# Changing a nanobody against a DUF4145 domain-containing protein

The target is a bacterial DUF4145 domain-containing protein.

Target sequence: MDQETVRIFPAPQDVSEDLPERARAYLDQAISSLSAPAGAVMLAASAVDSMLKAKNLTSGGLYARIDEAAKAHLITAEMAQWAHDVRLDANDQRHADDSAPLPDEAQARKCVEFALALGQFMFVLPARVQRGIKSAQGAT

Starting nanobody, numbered sequentially along the chain: QVQLVESGGGLVQAEGSLRLSCLVSGDIPFFLLMGWYRQAPGKQREFVARITIFDKTKYADSVRGRFTISKDNSKKTLYLQMGSLQPEDTAVYYCRLEGSDEYWGQGTQVTVSS

The two are predicted to dock like this:
Amino acid sequence: MDQETVRIFPAPQDVSEDLPERARAYLDQAISSLSAPAGAVMLAASAVDSMLKAKNLTSGGLYARIDEAAKAHLITAEMAQWAHDVRLDANDQRHADDSAPLPDEAQARKCVEFALALGQFMFVLPARVQRGIKSAQGAT
Amino acid sequence: QVQLVESGGGLVQAEGSLRLSCLVSGDIPFFLLMGWYRQAPGKQREFVARITIFDKTKYADSVRGRFTISKDNSKKTLYLQMGSLQPEDTAVYYCRLEGSDEYWGQGTQVTVSS
């Protein structure tokens, strides 16, 4: 069977087409930079920041805006907790404690995974649902 | 929970081809990238190729132009198409999956005879 015909329909992990362009660019760079974990964490945080801004969540710090997203039902309360658990601010130079460890590669992977999951929940899944609604209305 | 099973290794003559497969079993919601590593006897394990969730590829210089990495998300399978094989490619090839954790397969032997 023609594989290209099968791939016309949305795949389960077709994330790049529905993500905001800046968020995708940050995530792409973060994944390519995992061997420089502090940089990858900063890129993941920048991706999250751009996603929140794309939903008009522009006021306050990153975590405050994530909590607002949960209150607005753009994400679940569990996703908001996950954001706190991965410590997206792990290399924030505003911290005075120079003894705090810099992120390692495993922490960077967790941050990037969170950022991808956030993008899927806030942008990809709603877009897929909307296409499904249009398809069903068009069919009957 | 997550298991990686490599297949497709074997004995091949120089300039021959092989395709390795890595089946991912278990229930993983996401992964960031998958890759292939290899280890020859008495040597350290070395990077061969990886592919990201955005289909961006990277290759070790020693295999660029000869090997092609790909994935099929619906089959949960990673592939390595190996062409123009040389005796120096003889190694155990390992599949790696990276998400929040990392996972390794048990490896598949590739032997290239001269």
């Amino acid at each position: 069977m023609d594989q290209e015909t099968v791939r016309i329909f949305p795949a389960p992990q077709d994330v790049s087409e529905d993500l905001p362009e800046r968020a995708r660019a940050y995530l792409d760079q973060a994944i390519s930079s995992l061997s420089a974990p502090a940089g990858a964490v900063m890129l993941a945080a920048s991706a999250v920041d751009s996603m929140l801004k794309a939903k008009n969540l522009t006021s306050g710090g990153l975590y405050a805006r994530i909590d607002e997203a949960a209150k607005a039902h753009l994400i679940t309360a569990e996703m908001a907790q996950w954001a706190h658990d991965v410590r997206l601010d792990a290399n924030d130079q505003r911290h005075a404690d120079d003894s705090a460890p810099l992120p390692d590669e495993a922490q960077a992977r967790k941050c990037v995974e969170f950022a991808l999951a956030l993008g899927q929940f806030m942008f990809v899944l709603p877009a897929r649902v909307q296409r499904g609604i249009k398809s069903a209305q068009g069919a009957t | 929970q997550v298991q990686l099973v490599e297949s497709g290794g074997g004995l091949v003559q120089a300039e021959g081809s092989l395709r390795l497969s890595c089946l991912v079993s278990g229930d993983i919601p996401f992964f960031l990238l998958m890759g292939w590593y290899r280890q020859a006897p008495g040597k350290q394990r070395e990077f061969v190729a990886r592919i990201t969730i955005f289909d961006k590829t990277k290759y070790a210089d020693s295999v660029r132009g000869r090997f092609t990495i790909s994935k099929d998300n619906s089959k949960k399978t990673l592939y390595l198409q190996m062409g123009s094989l040389q005796p120096e490619d003889t190694a155990v090839y390992y599949c790696r999956l990276e998400g929040s954790d990392e996972y390794w397969g048990q490896g598949t032997q590739v032997t290239v005879s001269s």

All structures and binding outcomes here are computer predictions, not measurements.

## Trial 1: L33F and G99T

Against the baseline, which is the starting nanobody, the variant with L33F in CDR1 and G99T in CDR3 loses on predicted affinity. The binder's L33 only grazes target I31 and L34, and its G99 grazes target R109. Both replacements add bulk, but the variant has no reliable modelled pose to show whether either causes crowding. The baseline stays.

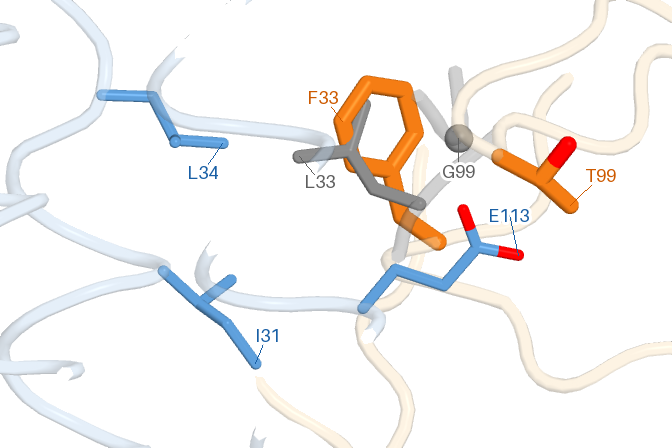
L33F and G99T near target I31, L34 and E113, with old side chains in gray, new ones in orange and target residues in blue. Dashes in these pictures mark polar contacts in a single prediction; the text follows the consensus of the predictions, so the two can differ.

## Trial 2: I53V

According to the prediction, I53V in CDR2 makes the binder about as good as before at holding the target. Isoleucine brushes target Q13, I31 and L116, while the smaller valine settles against L116. The pose also shifts, and the binder's E98 loses its salt bridge to target R109, so a gain and a loss may cancel. The change is not kept.

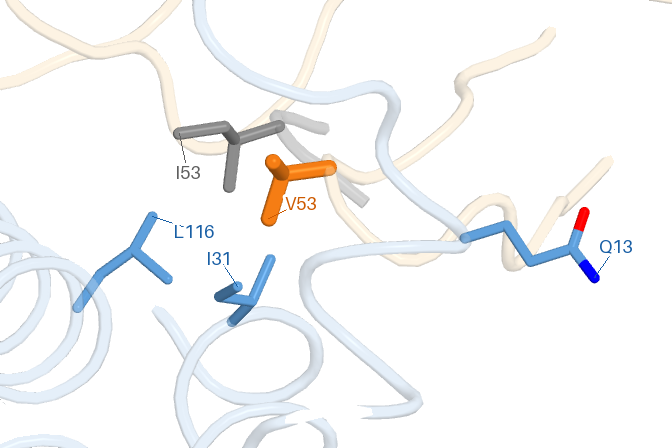
I53V with target Q13, I31 and L116.

## Trial 3: P29L, F30V and F31Y

Predicted affinity goes up with P29L, F30V and F31Y, all in CDR1. Proline has no steady partner, whereas leucine reaches a hydrophobic patch of target V6, W82 and A117. At position 30, phenylalanine lies against target E113, A117 and Q120, and valine against E113 and L116. Position 31 trades a faint touch on target Q13 for contact with the aromatic F9.

Elsewhere, the binder's L32, I53 and N73 gain contacts with target L34, L116 and P12, respectively. Burying more nonpolar surface plausibly explains the gain, though no single change can take the credit. This becomes the baseline.

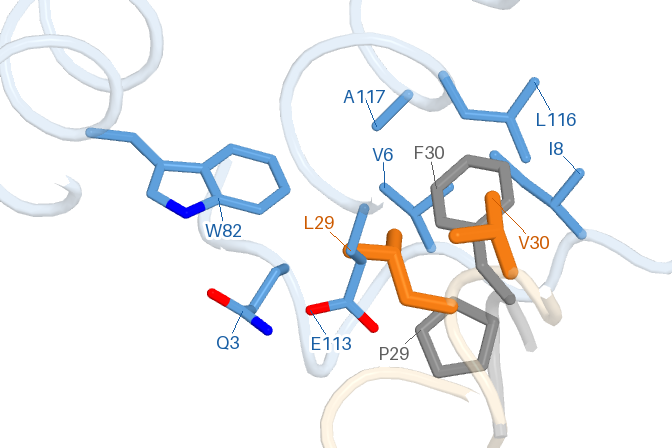
P29L and F30V with target residues including V6, W82, E113, L116 and A117.

## Trial 4: Y31D, L33I and S100D

The variant with Y31D and L33I in CDR1 and S100D in CDR3 loses heavily to the baseline on predicted affinity. No dependable pose emerges. In the baseline, the binder's Y31 rests on target F9, L33 skims target I31, and S100 touches target K110 and hydrogen-bonds to E113. Aspartate would remove the ring at position 31 and put a negative charge near target E113 at position 100. Either could be costly, and all three changes are dropped.

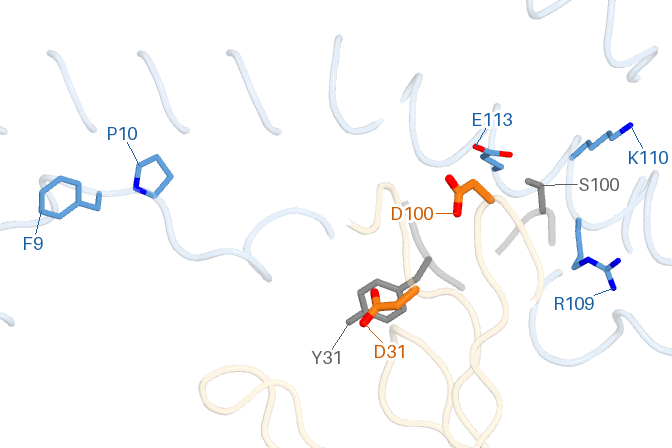
Y31D and S100D with target F9, P10, R109, K110 and E113.

## Trial 5: L29F, L33I and S100T

According to the prediction, L29F, L33I and S100T make the binder worse at holding the target. At position 29, phenylalanine keeps target A117 but loses V6 and W82, suggesting that a rigid ring fits less well than leucine. The binder's I33 sits more firmly on target I31, and T100 hydrogen-bonds to target E113 but leaves K110. Contacts from binder L32 to target L34 and binder E98 to target R109 also weaken. The baseline stays.

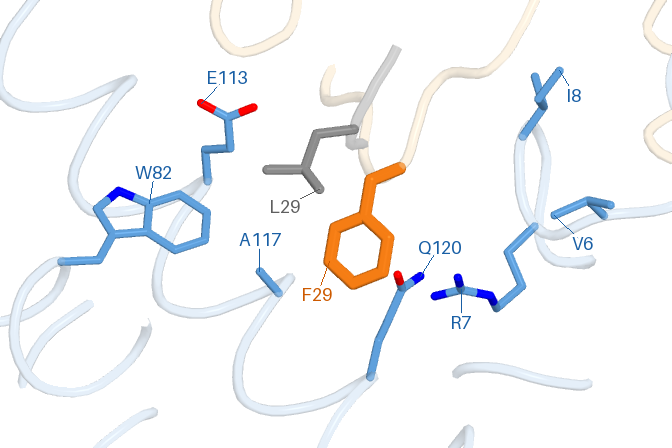
L29F with target residues including V6, W82 and A117.

## Trial 6: F54R

Predicted affinity for the F54R variant goes down sharply. This CDR2 phenylalanine nestles among target V15, L19, L27, I31 and L116, alongside R24 and D28. With arginine, the model cannot place the binder with confidence. The likely problem is forcing a charge into a largely hydrophobic pocket, beside the positive target R24. F54 stays.

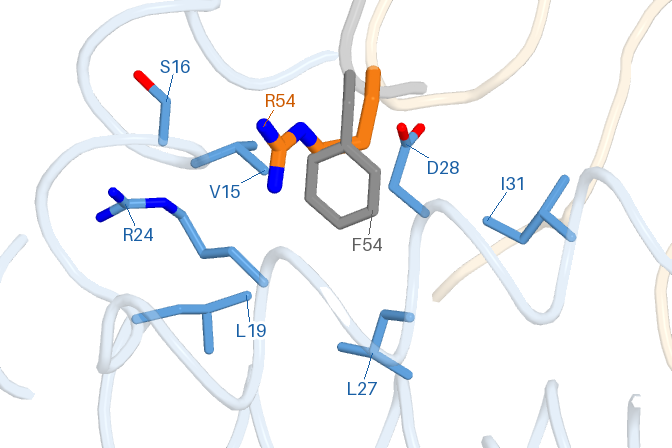
F54R with target V15, S16, L19, R24, L27, D28 and I31.

## Trial 7: I53L

Against the baseline, the I53L variant loses on predicted affinity. Both side chains contact target L116, but the binder's L32 loses target L34 and its S100 loses target K110. Leucine branches farther from the backbone than isoleucine or valine, and that shape may nudge the rest of the interface. The change is dropped.

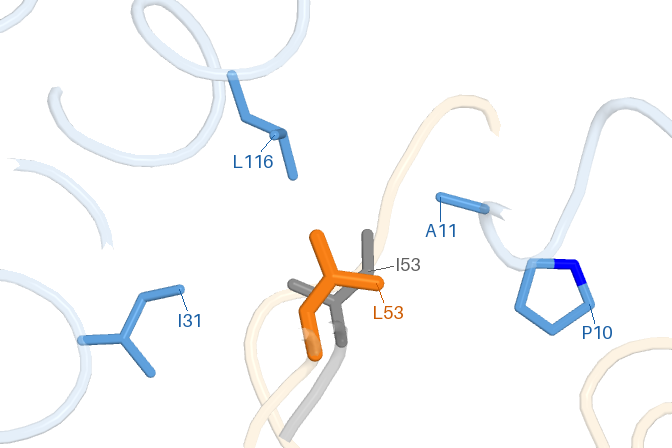
I53L with target P10, A11, I31 and L116.

## Trial 8: E98D and S100T

The model expects E98D and S100T, both in CDR3, to loosen the binder's hold on the target. The shorter aspartate keeps the salt bridge to target R109 and avoids the like charge of target E105, but no longer lies snugly against R109. Threonine keeps the hydrogen bond to target E113 and again loses K110. Preserving the polar bonds seems insufficient when the close fit around them is lost. Neither change is kept.

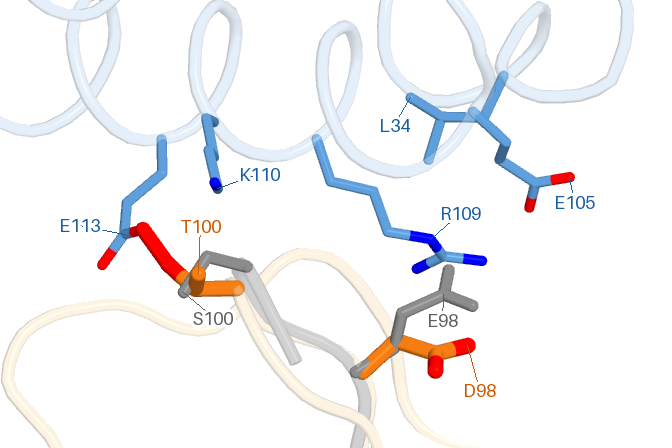
E98D and S100T with target L34, E105, R109, K110 and E113.

## Trial 9: F54Y

Predicted affinity for the F54Y variant stays about the same. Tyrosine keeps target R24, L27, D28, I31 and L116 but loses V15 and L19. The binder's K56 loses its salt bridge to target D28, while its I28 gains contact with target F9. Given the arginine result, the pocket appears to suit an uncharged ring, with no net benefit from a hydroxyl. The baseline stays.

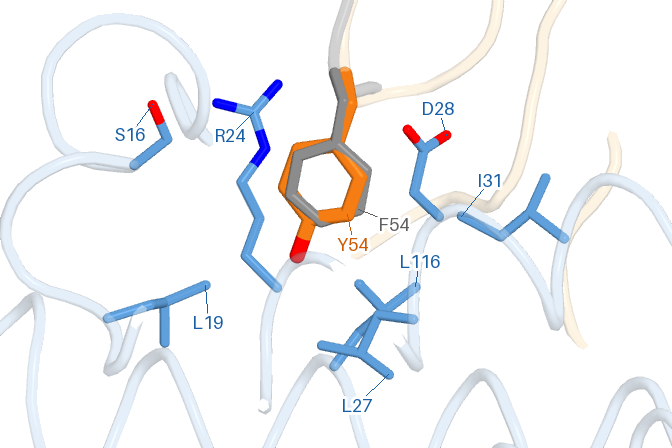
F54Y with target S16, L19, R24, L27, D28, I31 and L116.

## Trial 10: G99T

Against the baseline, the G99T variant wins on predicted affinity. Glycine grazes target R109, and threonine adds only a light touch on E113. Next door, however, the binder's S100 draws against target E113 and gains a backbone hydrogen bond to it. Replacing flexible glycine may steady CDR3 in a useful shape.

This casts suspicion on L33F in trial 1, although CDR1 differed then. G99T joins the baseline.

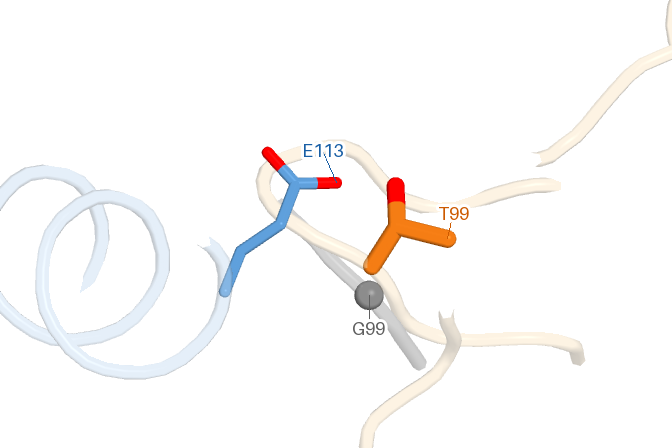
G99T with target E113.

## Trial 11: D55G

According to the prediction, D55G in CDR2 leaves the binder's hold essentially unchanged. Neither aspartate nor glycine has a lasting contact with the target, so this side chain seems to contribute little. D55 stays.

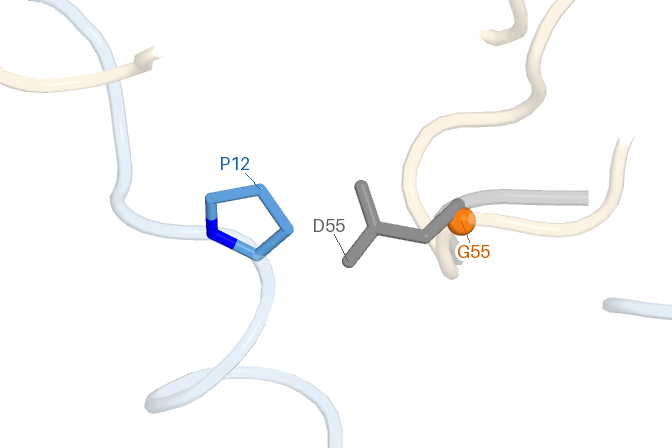
D55G with target P12.

## Trial 12: L29V, V30F and L32Y

Predicted affinity falls steeply with L29V, V30F and L32Y in CDR1. In the baseline, binder L29 meets target W82, and V30 meets target E113, L116 and A117. Binder L32 sits among target L34, R109, V112, E113 and L116. Valine may fall short of W82, and the new rings may crowd the target helix, but there is no trustworthy pose to check. All three changes are dropped.

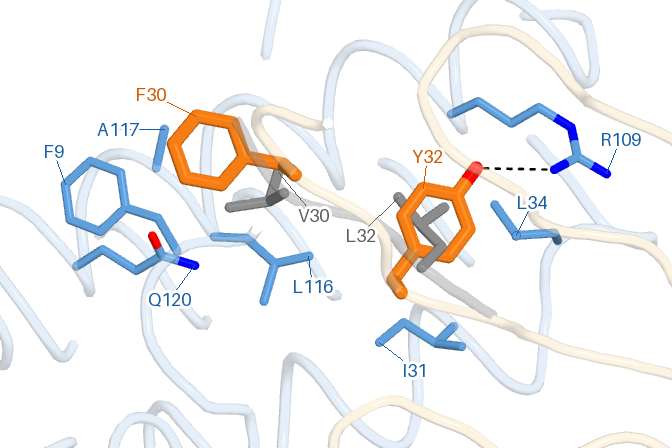
V30F and L32Y with target residues including I31, L34, R109, L116 and A117.

## Trial 13: L32I and I53V

The variant with L32I and I53V beats the baseline on predicted affinity. At position 32, isoleucine keeps target R109 and V112, gains I31, and gives up L34, E113 and L116. The binder's V53 still contacts target L116, and its R96 is no longer close to the like-charged target R109.

A better fit and less repulsion may explain the gain. I53V alone tied on an earlier baseline, but L32I is never tried alone, so the credit stays with the pair. Both join the baseline.

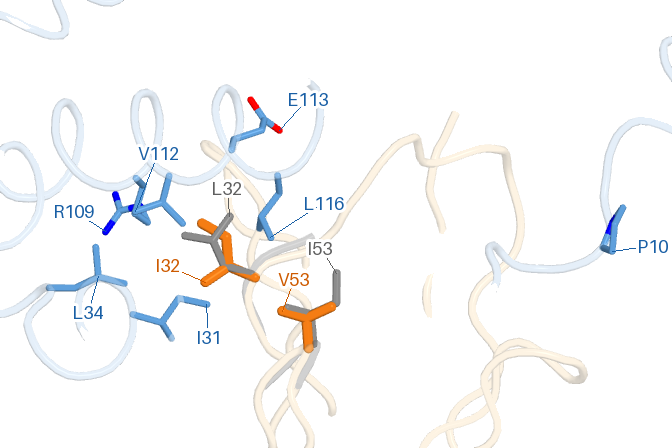
L32I and I53V with target residues including I31, L34, R109, V112 and L116.

## Trial 14: D27M, F54Y and S100T

According to the prediction, D27M, F54Y and S100T weaken the binder's hold. In CDR1, aspartate skims target I8 and F9, and methionine only I8. Tyrosine again loses target V15 and L19. Threonine keeps target K110 and a hydrogen bond to E113, but loses the backbone bond and close fit to E113. Binder K56 gains contact with target D28, while V53 loses target L116.

F54Y tied earlier and S100T recurs in weaker variants, which makes threonine a suspect, though it is never isolated. The baseline stays.

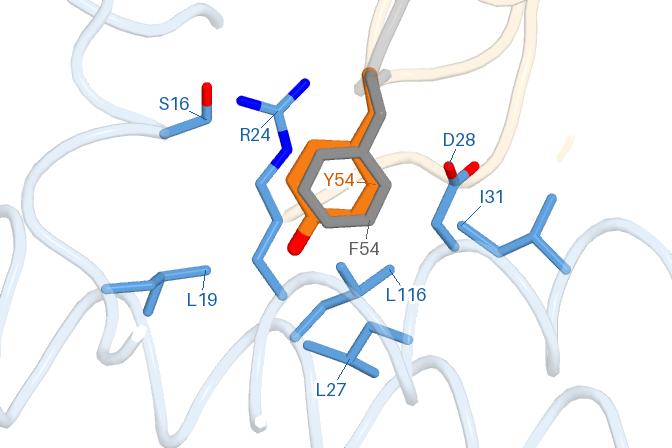
F54Y with target S16, L19, R24, L27, D28, I31 and L116.

## Trial 15: E102D

Predicted affinity for the E102D variant stays roughly level. Neither acid at this CDR3 position engages the target steadily. The binder's E98 loses its close contact with target R109, at no evident cost. The change is not kept.

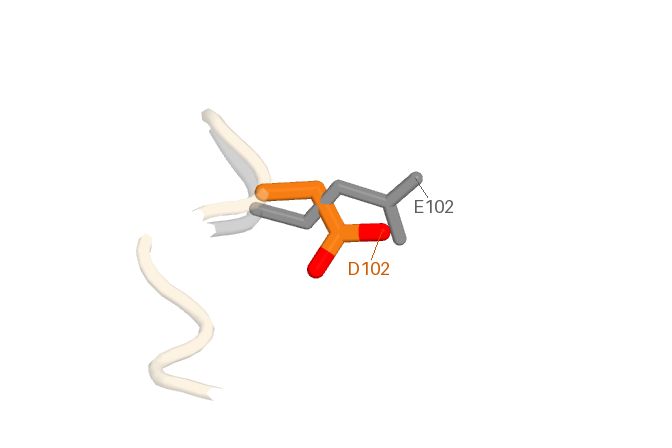
Close-up of E102D, with no target residue near enough to draw.

## What this target wants

The best design comes from trial 13 and carries P29L, F30V, F31Y, L32I, I53V and G99T. It has a confidently modelled interface and far better predicted affinity than the start.

Final sequence: QVQLVESGGGLVQAEGSLRLSCLVSGDILVYILMGWYRQAPGKQREFVARITVFDKTKYADSVRGRFTISKDNSKKTLYLQMGSLQPEDTAVYYCRLETSDEYWGQGTQVTVSS

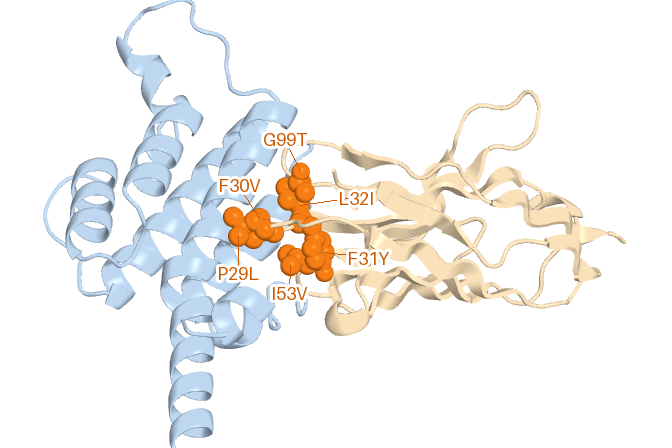
The final complex, with the target in pale blue, the binder in pale orange and side chains that differ from the start as orange spheres.

The predictions favor an aromatic anchor at binder position 54, in the pocket around target V15, L19, L27, I31 and L116. Phenylalanine suits it, and tyrosine is tolerated. Around it they favor aliphatic side chains on the binder: L29 against target W82 and F121, V30 against target L116 and A117, I32 against target I31 and V112, and valine or isoleucine at 53 against target L116.

Among polar residues, they favor binder S100 hydrogen-bonding to target E113, with threonine beside it at 99. The best design also keeps E98 against target R109 and a salt bridge from K56 to target D28. The side chains at binder positions 55 and 102 appear to matter little.

The predictions argue most directly against arginine at binder position 54 and leucine at 53. On the weaker evidence of combined changes, they also discourage rings at 29, 30, 32 and 33, aspartate at 31 or 98, and aspartate or threonine at 100.